An arginine on a strand of the target, a DUF4160 domain-containing protein, faced both acidic and basic side chains of the starting nanobody. Around it lay a site of short strands and loops, partly hydrophobic and partly polar. All structures and binding outcomes here were predicted by computer, not measured.

Target: MRVGAYKGYVISVFIRDEHCPPHVHVRGNGWDARFRFSFLDGDVELWDVEPERRQPPMAVLKEIRGAIMQRHYLARARRIWWEYLQTVCLENHSWDWEAREVLPGLLIQPGVYVIARARHDVVGQKTILNLVRAPGFVEIEL

Starting nanobody: DVQLVESGGGLVQPGGSLRLSCAASESSFRRDAMAWYRQGPGEQRELVAVIISSGNTNYADSVKGRFTISRDNAKNMVYLLMSNLRPEDTAVYYCNRDGPTPWGQGTQVTVSS

In silico complex, binder last:
């Protein structure tokens, strides 16, 4: 599914047999790059380039990263990922109530709550966390 | 609303085993994390085991290696297999999924000679 393009490089979310973390594919001339994105913030990171020996200059990859970080591209990437893959990739994670941050693992400790389920609110541009044993849910603005 | 009904408790000697069951009134809990809690005499209710929809688990240190949480989504059931029981495991055991879900009646486990 197409997210957008940057200088002719097509940015897509693949919707078959994809696994966490959330990511997009960028197809170039003889290479494919994956960039990780997040349902927690606006960060985007280069994951890899295949094949490595055909990797474009890092300056090109940094420009592509900047294009993906644009609000409307991220919103579209998150929407496609959520609607087709039905995960925000927060399985096996916990929420630190006081620090307001996601931690890896199913943690059993004071002030930290296992994430029972998580979803993306496309209209509201939020990530919604339902927690084990907490009195309510958590909204994360994106 | 989901109603949760605990069962399988009883009186058992130290070193014994019991399997607790948690029945949910509807299938919506399939996607949720489920957990077992216990409350001993004069104690606060404590989380002892958690299982998520993918099957990953974790346990309180006091029960690791002795208790096993599992789920059967087709039957809307969650289980707690308790092995090598000790007197300190004496408690009312509860299952739950999230904070808004009301506590059930629980099931009493008593470990005594």
């Amino acid at each position: 599914m197409r997210v957008g393009a940057y200088k002719g490089y097509v940015i897509s979310v693949f919707i078959r047999d994809e696994h966490c973390p959330p990511h997009v594919h960028v197809r170039g001339n003889g290479w494919d790059a994956r960039f990780r994105f997040s349902f927690l913030d606006g960060d985007v990171e280069l994951w890899d380039v295949e094949p490595e020996r055909r990797q474009p200059p890092m300056a090109v990859l940094k420009e592509i990263r900047g294009a993906i970080m644009q609000r409307h591209y991220l919103a579209r990437a998150r929407r496609i990922w959520w609607e087709y893959l039905q995960t925000v990739c927060l399985e096996n994670h916990s929420w630190d109530w006081e620090a307001r941050e996601v931690l890896p693992g199913l943690l059993i400790q004071p002030g930290v709550y296992v994430i029972a389920r998580a979803r993306h609110d496309v209209v509201g541009q939020k990530t919604i966390l339902n927690l084990v044993r907490a009195p309510g849910f958590v909204e994360i603005e994106l | 609303d989901v109603q949760l009904v605990e069962s399988g408790g009883g009186l058992v000697q130290p070193g014994g085993s019991l399997r607790l069951s948690c029945a949910a009134s509807e299938s919506s809990f399939r996607r949720d994390a489920m957990a077992w809690y216990r409350q001993g005499p004069g104690e606060q209710r404590e989380l002892v085991a958690v299982i998520i929809s993918s099957g990953n688990t974790n346990y309180a240190d006091s029960v690791k290696g002795r208790f096993t949480i599992s789920r059967d989504n087709a039957k809307n059931m969650v289980y707690l297999l308790m092995s090598n029981l000790r007197p300190e495991d004496t408690a009312v055991y509860y299952c739950n999924r999230d904070g808004p879900t009301p506590w059930g009646q629980g099931t009493q486990v008593t470990v005594s000679s």

Numbering is sequential along each chain, with no antibody scheme. The arginine, R117, formed salt bridges with the binder's D32 and D98. The binder's CDR2 covered target L106 and V114, while its framework residues L47 and Y37 rested on target I108 and R133. Every mutation was in the binder, and each variant was built on and compared with the reference, the best design up to that point.

The first variant, D98E/G99T, altered CDR3, where D98 paired with target R117 and G99 grazed L131, R133 and A134. Predicted affinity was lower, and no reliable pose emerged. Glutamate keeps the charge but reaches farther, and threonine restricts the backbone, so either could have disturbed the fit.

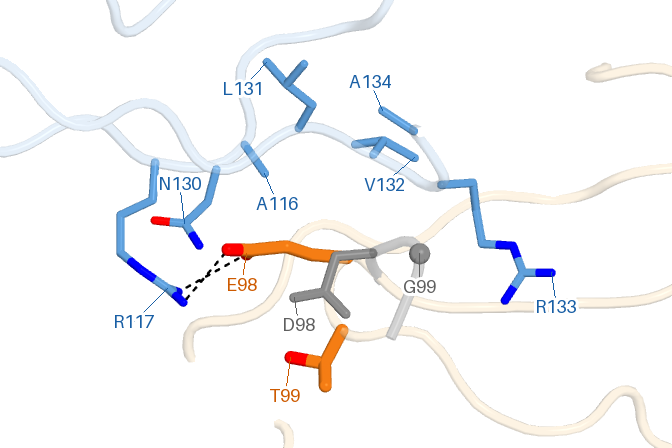
D98E/G99T near target R117, L131 and R133, with old side chains gray, new ones orange and target residues blue. These views use one predicted model apiece and draw its polar contacts as dashes; a bond that most other predictions lack is treated as absent in the text.

V50Q/N56F changed CDR2, where V50 packed against target L106 and V114 and N56 lightly brushed N92 and L106. Predicted affinity fell sharply, and the binder could not be placed with confidence. A polar amide may suit that hydrophobic patch poorly, though the phenylalanine could also have contributed.

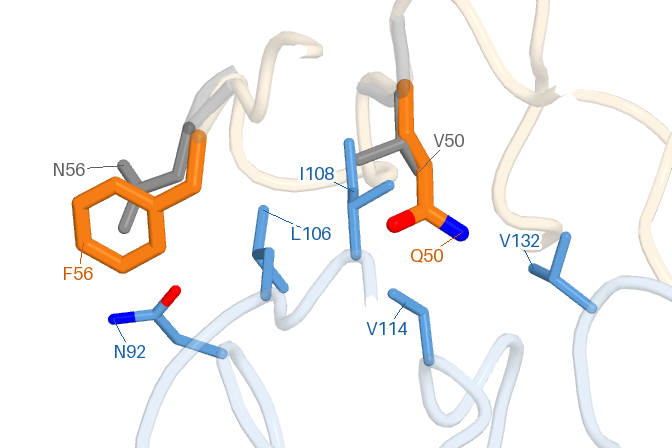
V50Q/N56F overlaid on the reference pose, near target N92, L106 and V114.

I52F/G99S replaced an isoleucine lying against target N92 and L106, along with the glycine in CDR3. The result was much lower predicted affinity and an uncertain pose. The rigid ring may have crowded the target loops, but its effect was not separated from the serine's.

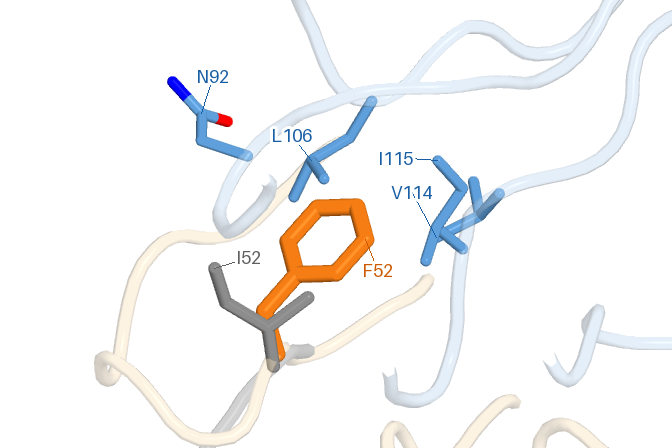
I52F overlaid on the reference pose, near target N92, L106 and V114.

D32Q exchanged the CDR1 partner of target R117 for a neutral amide. Predicted affinity dropped, with no dependable pose. Glutamine can form hydrogen bonds but not a salt bridge, which suggests that the charge mattered.

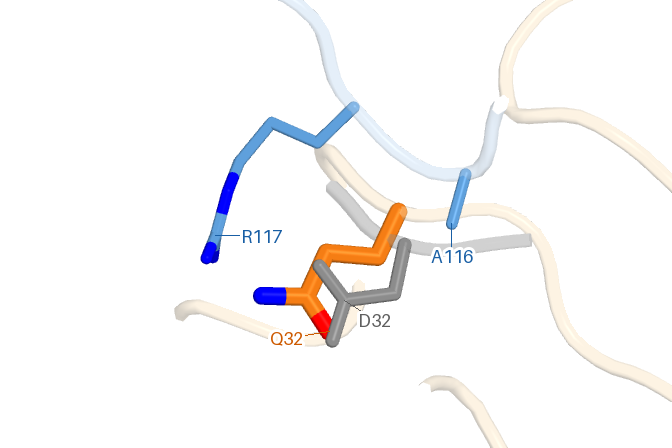
D32Q beside target A116 and R117.

I52T put a smaller, polar, still β-branched residue in place of the isoleucine touching target N92 and L106. Predicted affinity was far lower. No trustworthy pose was available, so the contacts offered no explanation.

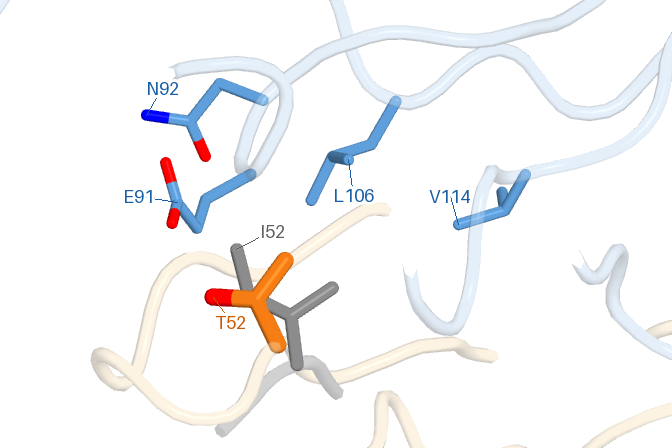
I52T among target E91, N92, L106 and V114.

N56D/D98K added a negative charge at a marginal contact with target N92 and L106, and reversed the charge paired with R117. This gave a large fall in predicted affinity and left the pose unresolved. Repulsion between lysine and R117 is a plausible cause, although D56 was not tested alone.

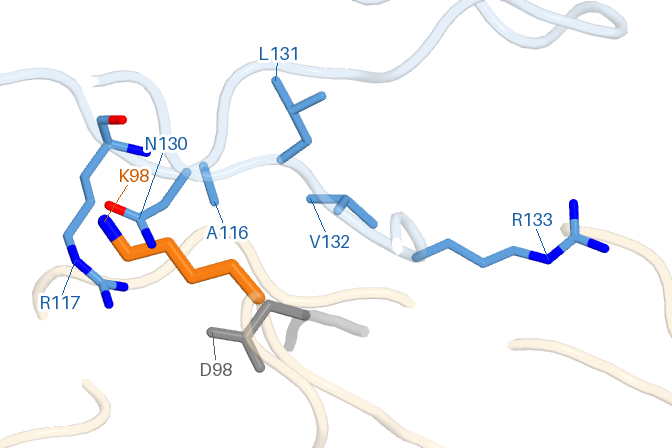
D98K overlaid on the reference pose, near target R117 and N130.

A33R/V50L enlarged two residues. A33 packed against target A116 and shared a backbone hydrogen bond with it, while V50 sat on L106 and V114. Predicted affinity was much lower, without a credible pose. Where two backbones meet so closely, there is probably little room for arginine.

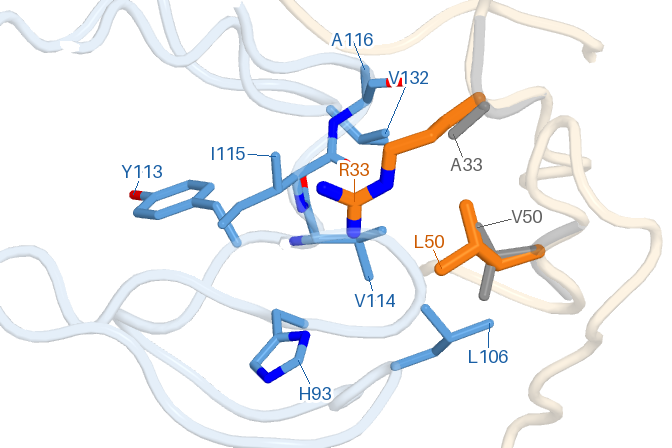
A33R/V50L overlaid on the reference pose, near target L106, V114 and A116.

I52W brought the largest side chain to the contact with target N92 and L106. Predicted affinity was lower and the placement doubtful. Crowding is possible, but size alone could not explain this position, since the smaller threonine had fared worse.

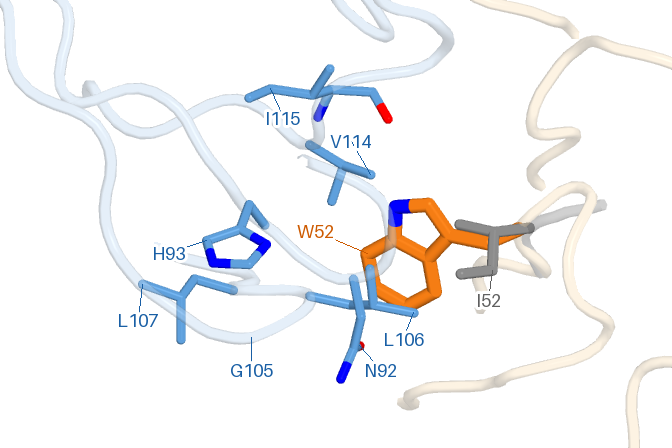
I52W overlaid on the reference pose, near target N92, H93 and L106.

A33M lengthened the alanine against target A116 without adding charge. Predicted affinity declined steeply, and no convincing pose was found. Even a flexible, neutral chain was poorly tolerated, pointing to a shortage of space.

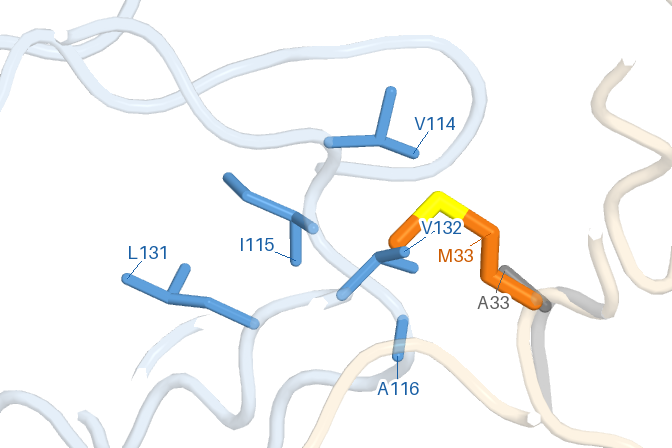
A33M overlaid on the reference pose, near target V114, I115 and A116.

V50L was then tried alone, at the contact with target L106 and V114. It lowered predicted affinity and gave no secure pose. Leucine is hydrophobic too, so the patch probably favored valine's compact shape. The loss was smaller than with A33R/V50L, implying that the arginine had added a cost of its own.

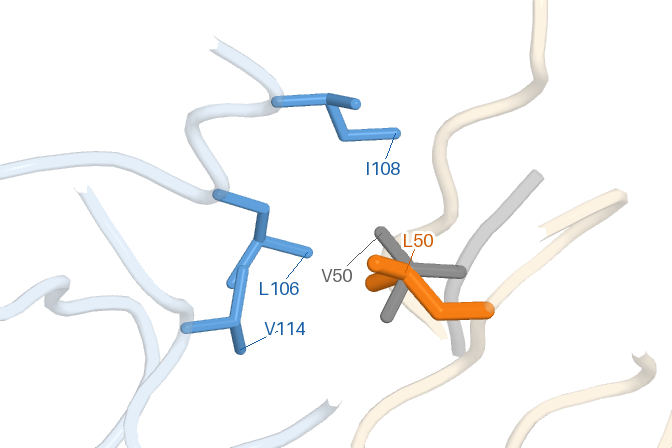
V50L facing target L106, I108 and V114.

D32L/T57M made hydrophobic substitutions at an aspartate paired with target R117 and a CDR2 threonine that skimmed L106. Predicted affinity was far lower, and the binding geometry was uncertain. Losing the salt bridge would agree with D32Q, though methionine may have played a part.

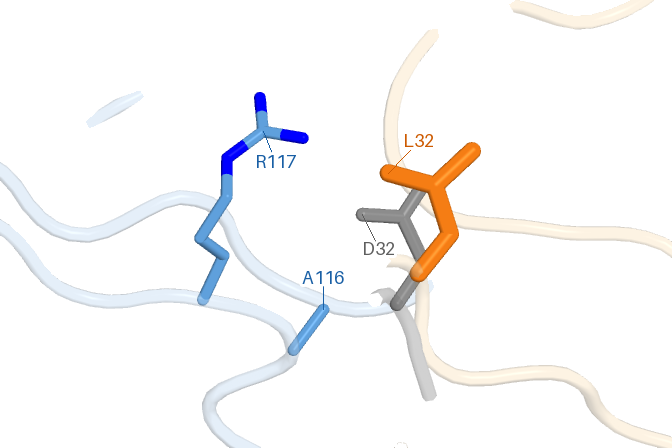
D32L beside target A116 and R117.

T57V/D98L removed the hydroxyl from that same threonine near target L106, and the acid from the other partner of R117. Predicted affinity went down, with no reliable placement. Leucine cannot balance an arginine's charge, a likely reason, but D98 was never mutated alone.

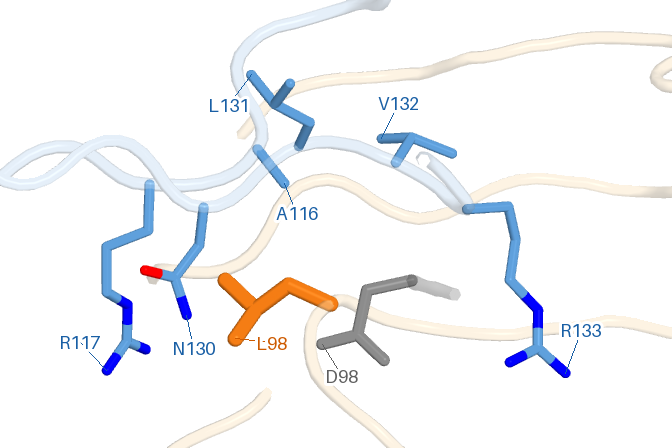
D98L near target R117, N130 and L131.

N58Q extended a CDR2 asparagine that packed against target L106 and hydrogen-bonded to its backbone. Predicted affinity was lower, and the pose remained unsettled. A bond to backbone demands precise reach, and the extra methylene may have carried the amide too far.

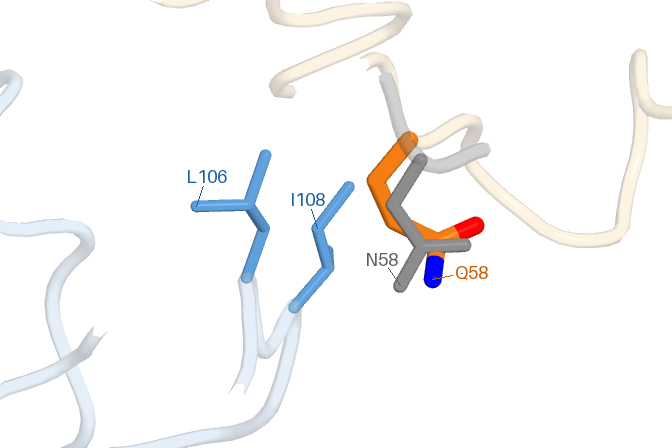
N58Q beside target L106 and I108.

S53Y placed an aromatic ring at a CDR2 position with no consistent target contact. Predicted affinity was higher, and this variant became the reference. The tyrosine had no lasting contact either, but binder D32 now packed against target R117, and binder G99 formed a backbone hydrogen bond with L131. The benefit was presumably indirect, perhaps through loop shape; the contacts did not reveal how.

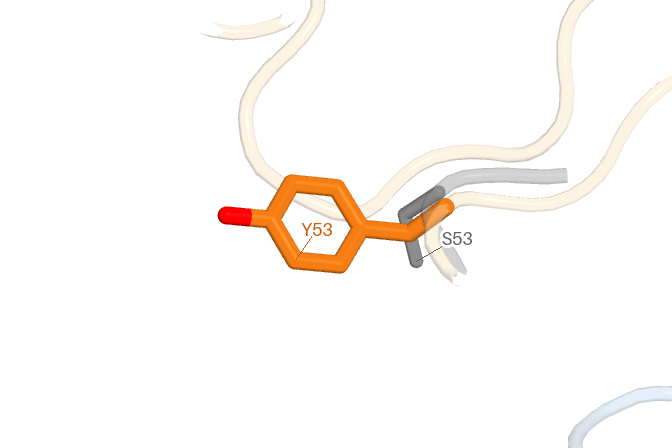
S53Y, with no target residue close enough to be drawn.

I52S/G99S introduced serines where I52 lay against target N92 and L106 and where G99 now bonded to the L131 backbone. Predicted affinity rose, and both mutations joined Y53 in the reference. S52 still touched L106 and gained a hydrogen bond to N92, while nearby binder S54 formed hydrogen bonds with target E91. S99 kept the L131 bond and added hydrogen bonds through its own backbone to R133 and to the backbone of A134.

A small, unbranched residue at 52 may have let CDR2 settle against the polar loop. However, neither serine was tested alone, and the earlier mutations at both positions had been made without Y53.

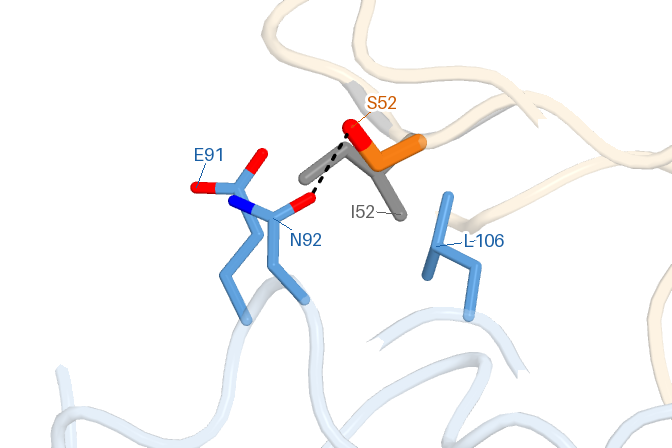
I52S beside target E91, N92 and L106.

R30S/R97G removed arginines from CDR1 and CDR3, each of which lay near the like charge of target R117. Predicted affinity was higher again, and the pair was carried forward. S30 made no persistent contact, whereas G97 formed a backbone hydrogen bond with target R133. Binder D98 gained a hydrogen bond to N130, and binder D32 and S52 now packed against A116 and E91, respectively. Reduced repulsion and a closer approach of CDR3 probably helped, though the credit could not be divided between the mutations.

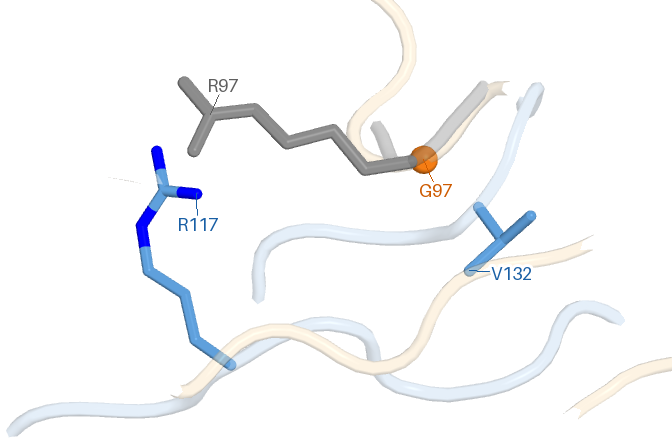
R97G near target R117 and V132.

Y53L/N56Q changed two CDR2 residues. In the reference, the Y53 backbone now hydrogen-bonded to target E91, and N56 both packed against N92 and hydrogen-bonded to it. Predicted affinity was much lower, so the reference stayed. L53 kept the bond to E91, but Q56 retained only the packing.

Farther away, binder D32 gained a backbone bond with A116 but lost its salt bridge to R117, and binder N96 and G97 lost their packing and backbone bond, respectively, with R133. The whole binder may have shifted, and either mutation could have been responsible.

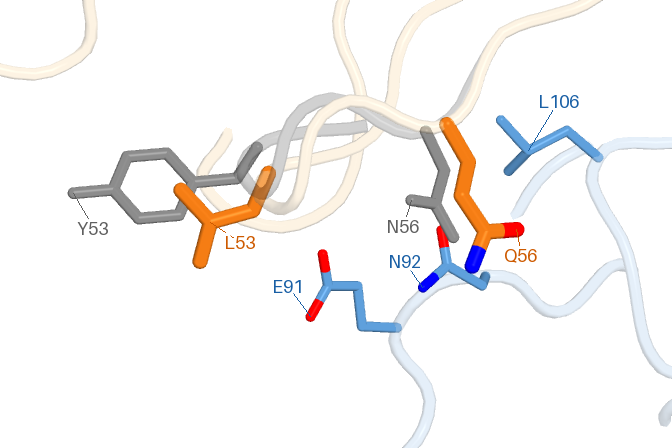
Y53L/N56Q near target E91, N92 and L106.

The best design overall carried R30S/I52S/S53Y/R97G/G99S. Its predicted affinity was far higher than that of the starting nanobody, and its interface was modelled with confidence.

Final nanobody: DVQLVESGGGLVQPGGSLRLSCAASESSFSRDAMAWYRQGPGEQRELVAVISYSGNTNYADSVKGRFTISRDNAKNMVYLLMSNLRPEDTAVYYCNGDSPTPWGQGTQVTVSS

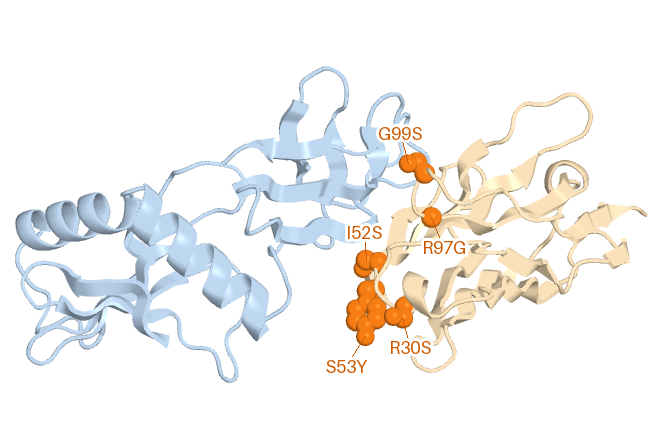
The final complex, with the target pale blue, the binder pale orange and the side chains that differ from the start as orange spheres.

For this target, the predictions favored aspartates at binder positions 32 and 98 to pair with R117, with no arginines competing at 30 and 97. They favored close fits: alanine at 33 against target A116, valine at 50 on the patch formed by L106, I108 and V114, and asparagine at 58 to reach the L106 backbone. In the framework, L47 covered target I108 and Y37 and W103 lay against R133, though none was varied.

The target's E91 and N92 were best met by small polar residues, binder S52, S54 and N56, with tyrosine at 53 apparently helping indirectly. Along target L131 to A134, the preferred design used G97 and S99 to make hydrogen bonds involving backbone. The changes to avoid were removing the acids facing R117, enlarging positions 33, 50 or 58, and putting an aromatic residue or threonine at 52. Preferences drawn from paired mutations, including those at 30, 56, 97, 98 and 99 and the serine at 52, remained the least certain.